Interviewer: What is the target?

Designer: CutA, a bacterial divalent-cation tolerance protein.

Interviewer: We start with a 71-residue minibinder.

Target sequence: MDAIVIHCTVPDKRIAKDIAKCILKYRMAACVSAIERVDSLFSWDGEIEKEKEVMLMIKTLRCNFDKIKTLITELHPYNVPEIIALPIVECSKEYLQWLVHETKQQ

Starting binder: MSRRQRAELIERLREAARRLLESGDEDSPRAHAIMSGLVYARRNGIKAADLGIDDEVLERFEEKFERFLAR

Backbone model:
């Protein structure tokens, strides 16, 4: 199964919405969910940093990863944005069929 | 946004805006991605002059991007 969820964090919900709309309008993904109020703790130059972020969960096919990464990299306010993909190991047949249908190029 | 992050964003967007103007392609996924970044920058107090473009050019990009999202 070639379905994936891409996780991407952004600094606020307005840029999250803009990114999501671009991805969907170009049919690069079937669904983009946003999780608000994410507290991220991370190490930077040996110091612990903290950011309030929004997590995007992008449901798509593996073949669309590079297109989405390129798009997000141009949009993202950070120089090195977090963009990671997780495999969808199982989902209902109907969900997969819908996901494939919505990501067909026209 | 830290002062360092702001400076890095400005540098990236200056180059992106220059490429957008030189290409003349304002309707591609790349063009719309660049416009989204410019809109984000303006919302965060970054001036058109900092991005190497006129106020009128930035306003046009914002208007075009908003129309694209509204379709």
């Amino acid at each position: 199964m070639d379905a994936i969820v891409i996780h991407c964090t952004v600094p606020d919900k307005r840029i999250a919405k803009d990114i999501a709309k671009c991805i969907l309008k170009y049919r690069m993904a079937a669904c983009v969910s946003a999780i608000e109020r994410v507290d991220s703790l991370f190490s930077w130059d040996g110091e612990i940093e903290k950011e309030k972020e929004v997590m995007l969960m992008i449901k798509t096919l593996r073949c669309n990863f590079d297109k989405i990464k390129t798009l997000i990299t141009e949009l993202h306010p950070y120089n090195v944005p977090e963009i990671i993909a997780l495999p969808i190991v199982e989902c209902s047949k109907e969900y997969l069929q819908w996901l494939v249908h919505e990501t067909k190029q026209q | 946004m830290s002062r360092r992050q702001r400076a890095e964003l400005i540098e990236r967007l200056r180059e992106a805006a220059r490429r957008l103007l030189e290409s003349g392609d304002e309707d591609s996924p790349r063009a719309h991605a660049i416009m989204s970044g410019l809109v984000y920058a303006r919302r965060n107090g970054i001036k058109a002059a900092d991005l190497g473009i006129d106020d009128e050019v930035l306003e046009r990009f914002e208007e075009k991007f908003e129309r694209f999202l509204a379709r």

Which site are we discussing?

Designer: The target's helical stretches around R14 to Y26 and L71 to L75, with neighbouring loops and strands. Every structure and binding effect here is computed, not measured. Each design is compared with the template, the best binder so far.

Interviewer: Following E59S in the binder's helix 3, how does binding compare?

Designer: The starting binder has no reliable placement, so E59 has no known partner. Predicted binding is comparable. The placement remains uncertain, and we keep the template.

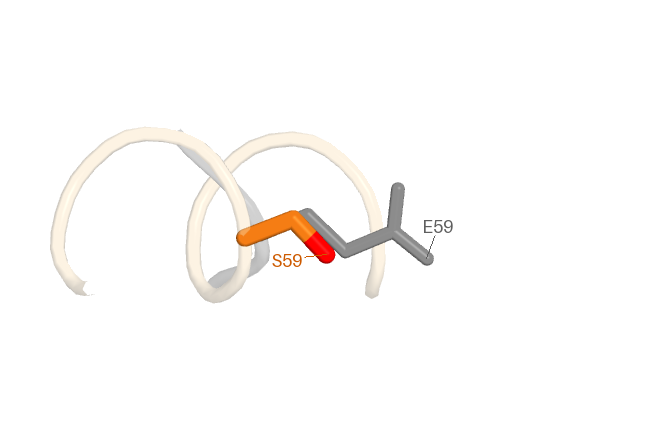
E59S, with no target residue near enough to draw; close-ups show old side chains in gray, new ones in orange and target residues in blue. These views use one predicted model apiece and draw its polar contacts as dashes; the text follows the consensus of the predictions, so the two can differ.

Interviewer: Do L9M, R43M and L69P, one in each helix, make the binder less effective?

Designer: Their original contacts are unknown. Yes, it is predicted to be less effective, and still has no settled position. Proline may disrupt helix 3, but the substitutions aren't separated.

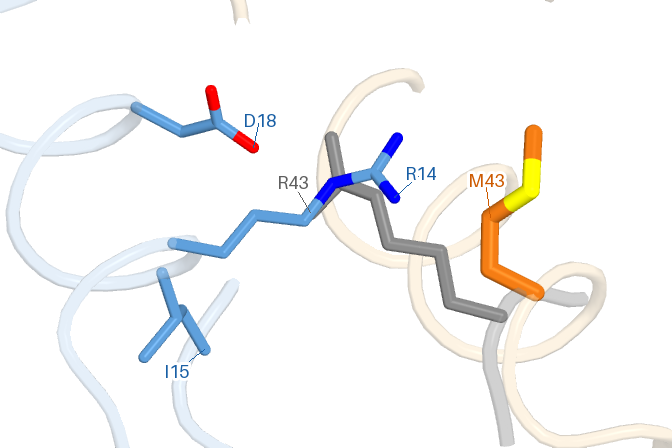
R43M with the target's R14, I15 and D18.

Interviewer: Could L9M with Y40V, in helices 1 and 2, give a tighter hold?

Designer: Neither old residue has an established partner. No, the modelled hold is looser, and there is no trustworthy interface to explain why.

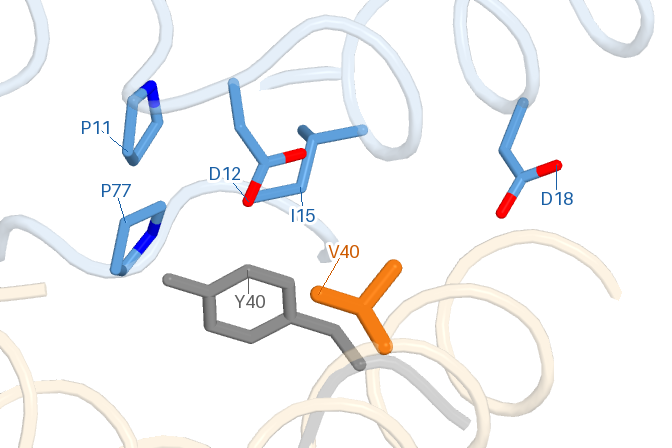
Y40V with the target's P11, I15 and P77.

Interviewer: True or false: R19W, Y40F and F68M, spread over the three helices, strengthen binding.

Designer: Again, we lack starting contacts. False; predicted binding gets weaker. The docking stays uncertain, leaving the cause open.

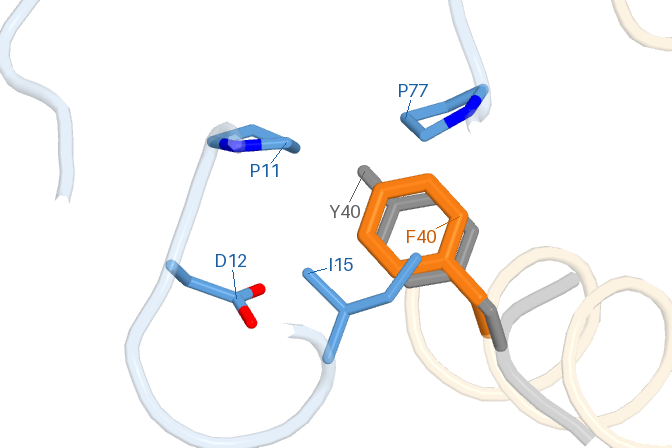
Y40F with the target's P11, I15 and P77.

Interviewer: What's the verdict on S28A and P29F, where a loop enters helix 2?

Designer: Their original partners are also undefined. Unfavourable, with weaker computed binding and no clear placement. Proline often suits the start of a helix, so losing it might contribute.

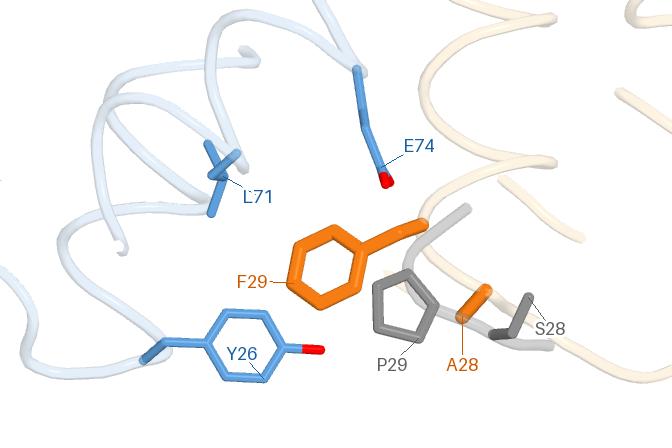
S28A and P29F with the target's Y26, L71 and E74, the old binder laid onto the new pose.

Interviewer: Does M1L at the N-terminus, with G37A in helix 2, enhance binding?

Designer: Neither has known contacts beforehand. Yes, predicted binding is enhanced, and the binder now takes a definite position. L1 rests against the target's Y78, and A37 against its L75. Alanine may steady the helix while adding a small hydrophobic contact, though either substitution could be responsible. This becomes the template.

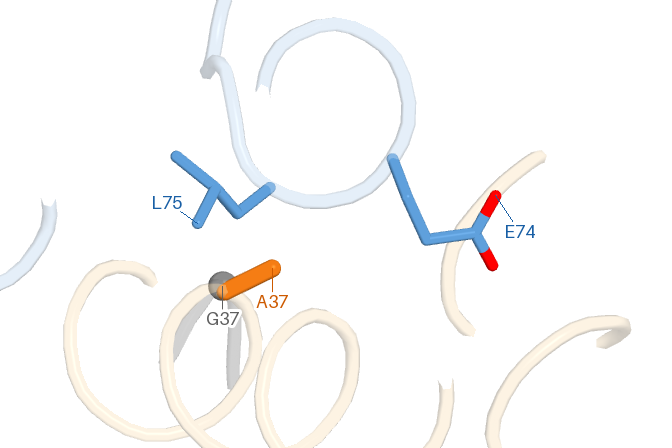
G37A with the target's E74 and L75.

Interviewer: After A33W and Y40I, both in helix 2, how does it compare?

Designer: A33 nestles against the target's L71, E74 and L75, and Y40 against its P11, I15 and P77. The design is predicted to bind far worse, and loses its defined placement. Tryptophan may crowd a close fit, while isoleucine may not cover the ring's patch.

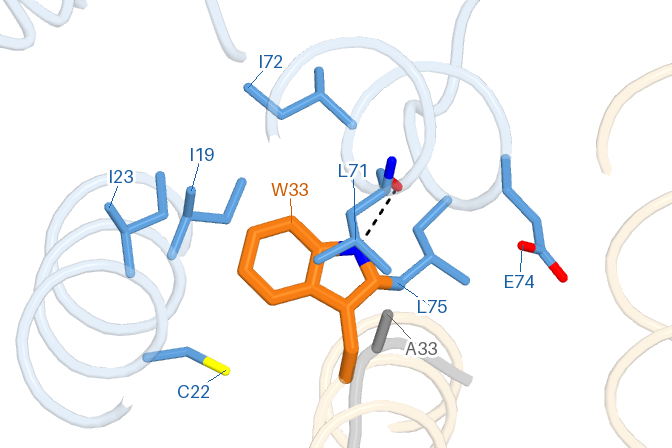
A33W with the target's C22, L71, E74 and L75.

Interviewer: Does R43Y alone, in helix 2, make it less effective?

Designer: R43 lies against the target's R14, despite their like charges. Yes, less effective in the prediction, with no dependable pose. Removing an apparent repulsion isn't enough; arginine may offer something to nearby acidic target residues.

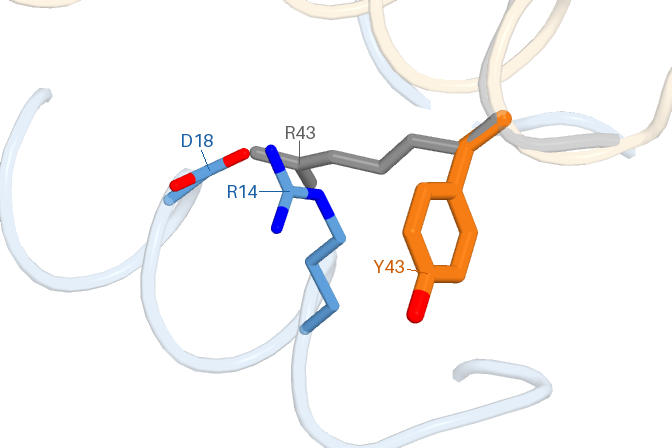
R43Y with the target's R14 and D18.

Interviewer: Could R30K and A33N, in helix 2, tighten the hold?

Designer: R30 forms a salt bridge with the target's E74, and A33 meets its L71, E74 and L75. No, the expected hold is far looser, and the placement becomes unclear. Lysine keeps the charge, so I suspect the larger, polar asparagine beside those leucines, but it isn't tested alone.

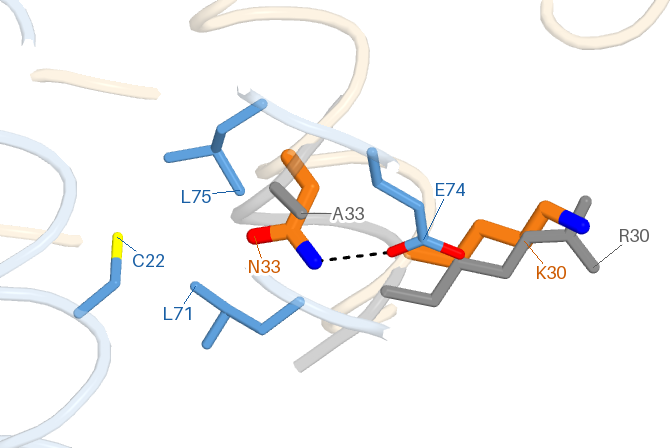
R30K and A33N with the target's L71, E74 and L75.

Interviewer: True or false: L1Y with Y40F strengthens binding.

Designer: The terminal L1 touches the target's Y78, and Y40 covers its P11, I15 and P77. False; computed binding is far weaker, with no reliable pose. Either the missing hydroxyl at 40 or the bulkier terminus could matter.

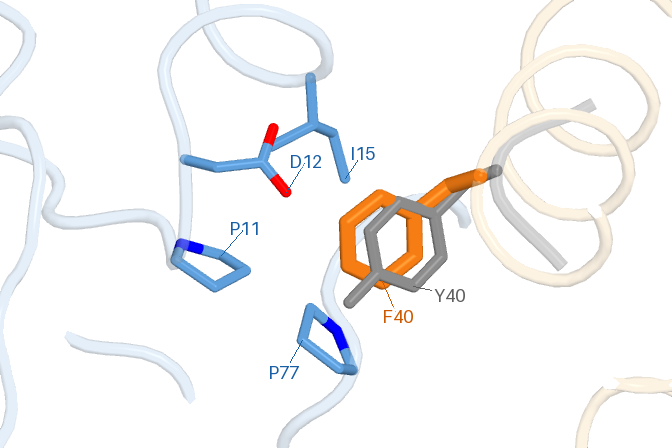
Y40F with the target's P11, D12, I15 and P77.

Interviewer: What's the verdict on S28V and A33V?

Designer: The loop residue S28 makes a backbone hydrogen bond to the target's Y26, and A33 sits on its L71, E74 and L75. Unfavourable: predicted binding weakens and the docking becomes doubtful. Even valine may be too large at 33, although the loop could also be disturbed.

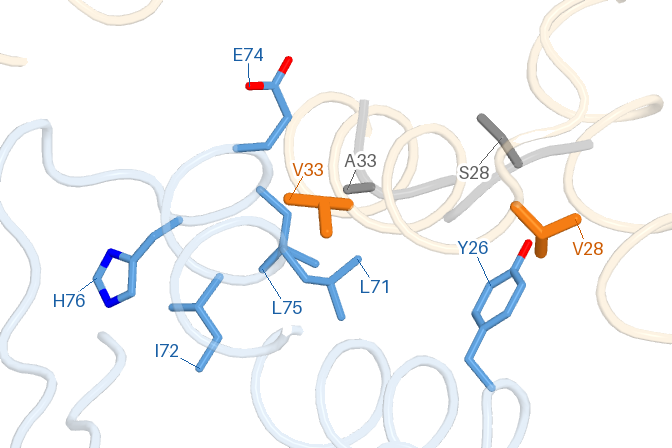
S28V and A33V with the target's Y26, L71, E74 and L75, the variant laid onto the earlier pose.

Interviewer: Do D55E and L58H, in helix 3, enhance binding?

Designer: Neither old residue consistently touches the target. Yes, modelled binding improves, and both substitutions enter the template. The new residues make no lasting target contact either, so contacts don't explain the gain.

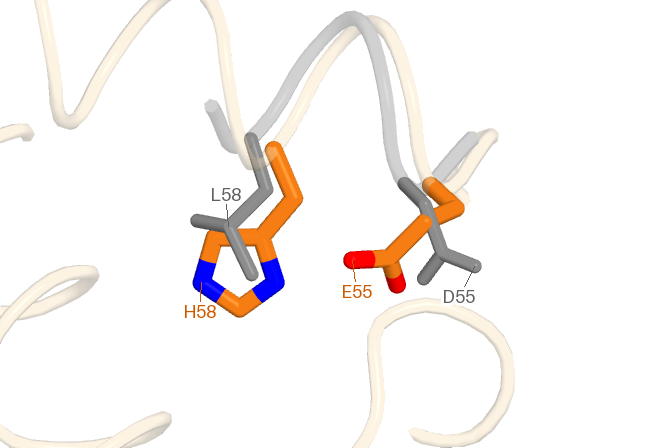
D55E and L58H, with no target residue near enough to draw.

Interviewer: Following S36G in helix 2, how does it compare?

Designer: S36 presses against the target's L75. The design is predicted to bind far better and becomes the template. G36 only grazes L75, but contacts form elsewhere. The binder's R30 bridges to the target's E74, its R43 switches salt bridge partners from D12 to D18, and its L69 settles against D18. Removing the side chain probably lets the helix seat better, outweighing glycine's usual cost to helix stability.

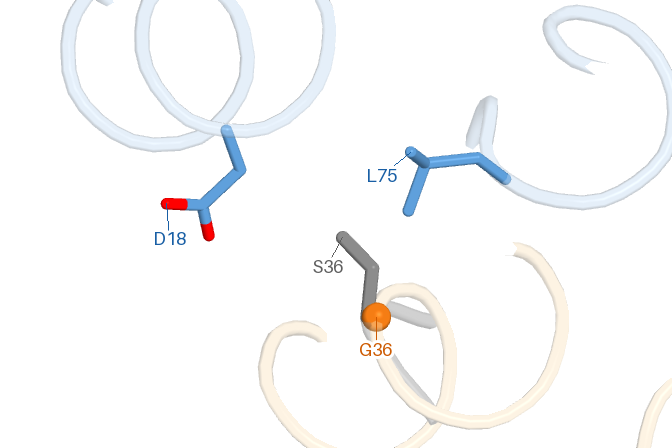
S36G with the target's D18 and L75.

Interviewer: Do E22D in helix 1 and R43Y make this template less effective?

Designer: E22 has no regular target partner, while R43 touches the target's R14 and pairs with its D18. Yes, predicted binding is weaker. D22 also lacks a partner, and Y43 keeps the R14 contact without the salt bridge. The binder's Y40 shifts from the target's P11 to hydrogen bond with D12, and its F68 loses a backbone hydrogen bond to K25. Since R43Y also hurts alone, the lost charge is a plausible cause.

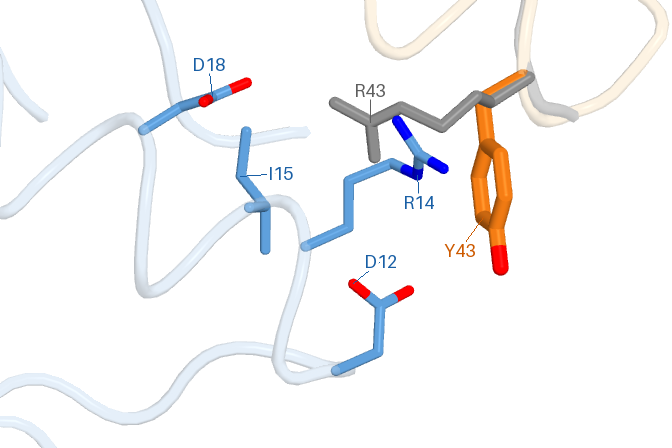
R43Y with the target's D12, R14, I15 and D18.

Interviewer: Could Q5R, V39A and R71Q give a tighter hold?

Designer: Q5, in helix 1, brushes the target's Y78, and V39, in helix 2, skims its D18. The terminal R71 has a backbone hydrogen bond to its K25. Yes, the computed hold is tighter, so all three carry forward. R5 forms a salt bridge with the target's E51 and lies against Y78. A39 has no persistent contact, Q71 only grazes K25, and the binder's A33 leaves the target's L71. The new charge pair is a likely contributor, though it isn't isolated.

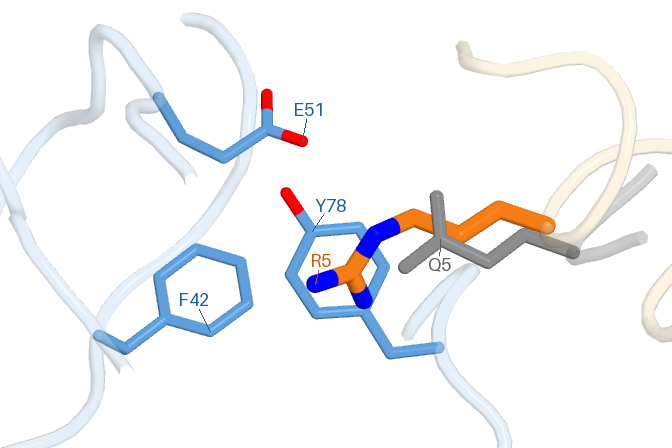
Q5R with the target's F42, E51 and Y78.

Interviewer: True or false: R4K in helix 1, with A33I, strengthens binding.

Designer: R4 rests on the target's W44 and pairs with its E49, while A33 meets its E74 and L75. False; predicted binding weakens. K4 keeps W44 but loses the salt bridge. I33 adds contacts with the target's C22 and L71, and the binder's F65 also reaches C22. However, the binder's D27 and H32 lose hydrogen bonds to Y26, and its R30 packs less against E74. Isoleucine may wedge the helix away, though R4K could share the cost.

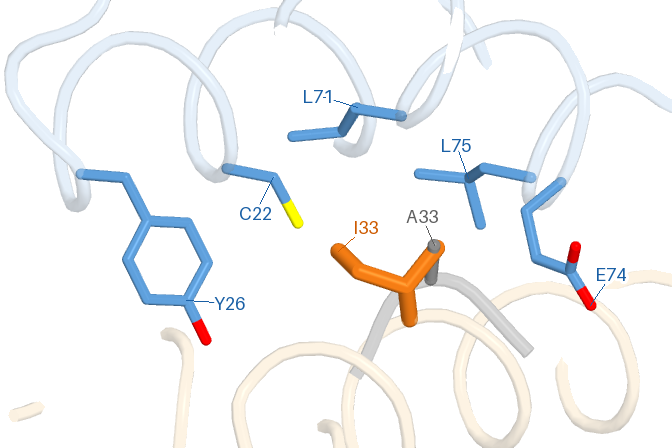
A33I with the target's C22, Y26, L71, E74 and L75.

Interviewer: Which design is best overall?

Designer: The one carrying M1L, Q5R, S36G, G37A, V39A, D55E, L58H and R71Q. It is predicted to bind far better than the start, with a confidently modelled interface.

Final binder: LSRRRRAELIERLREAARRLLESGDEDSPRAHAIMGALAYARRNGIKAADLGIDEEVHERFEEKFERFLAQ

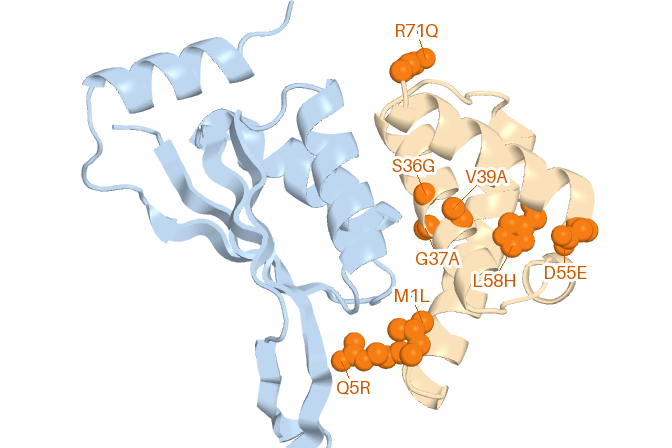
The final complex, with the target pale blue, the binder pale orange and side chains that differ from the start as orange spheres.

Interviewer: So what does this target want from a binder?

Designer: The predictions favour small residues where helix 2 crosses the target's L75: alanine at 33 and 37, and glycine at 36, the clearest single gain.

Around that close fit, they favour arginines facing the target's acids: R4 with E49, R5 with E51, R19 and R30 with E74, and R43 with D18. The binder's R12 hydrogen bonds to N79 and the backbone of E74 and H76, while its E66 pairs with the target's R14.

Larger side chains supply the packing. The binder's Y40 covers P11, I15 and P77, its F68 meets C22, K25 and Y26, and its L1 and L9 touch Y78 and P77 respectively. Its D27 and H32 hydrogen bond to Y26. Many of these roles are inferred from the model alone.

The predictions argue against tyrosine at 43, enlarging 33 or replacing Y40, although substitutions at 33 and 40 always come with others.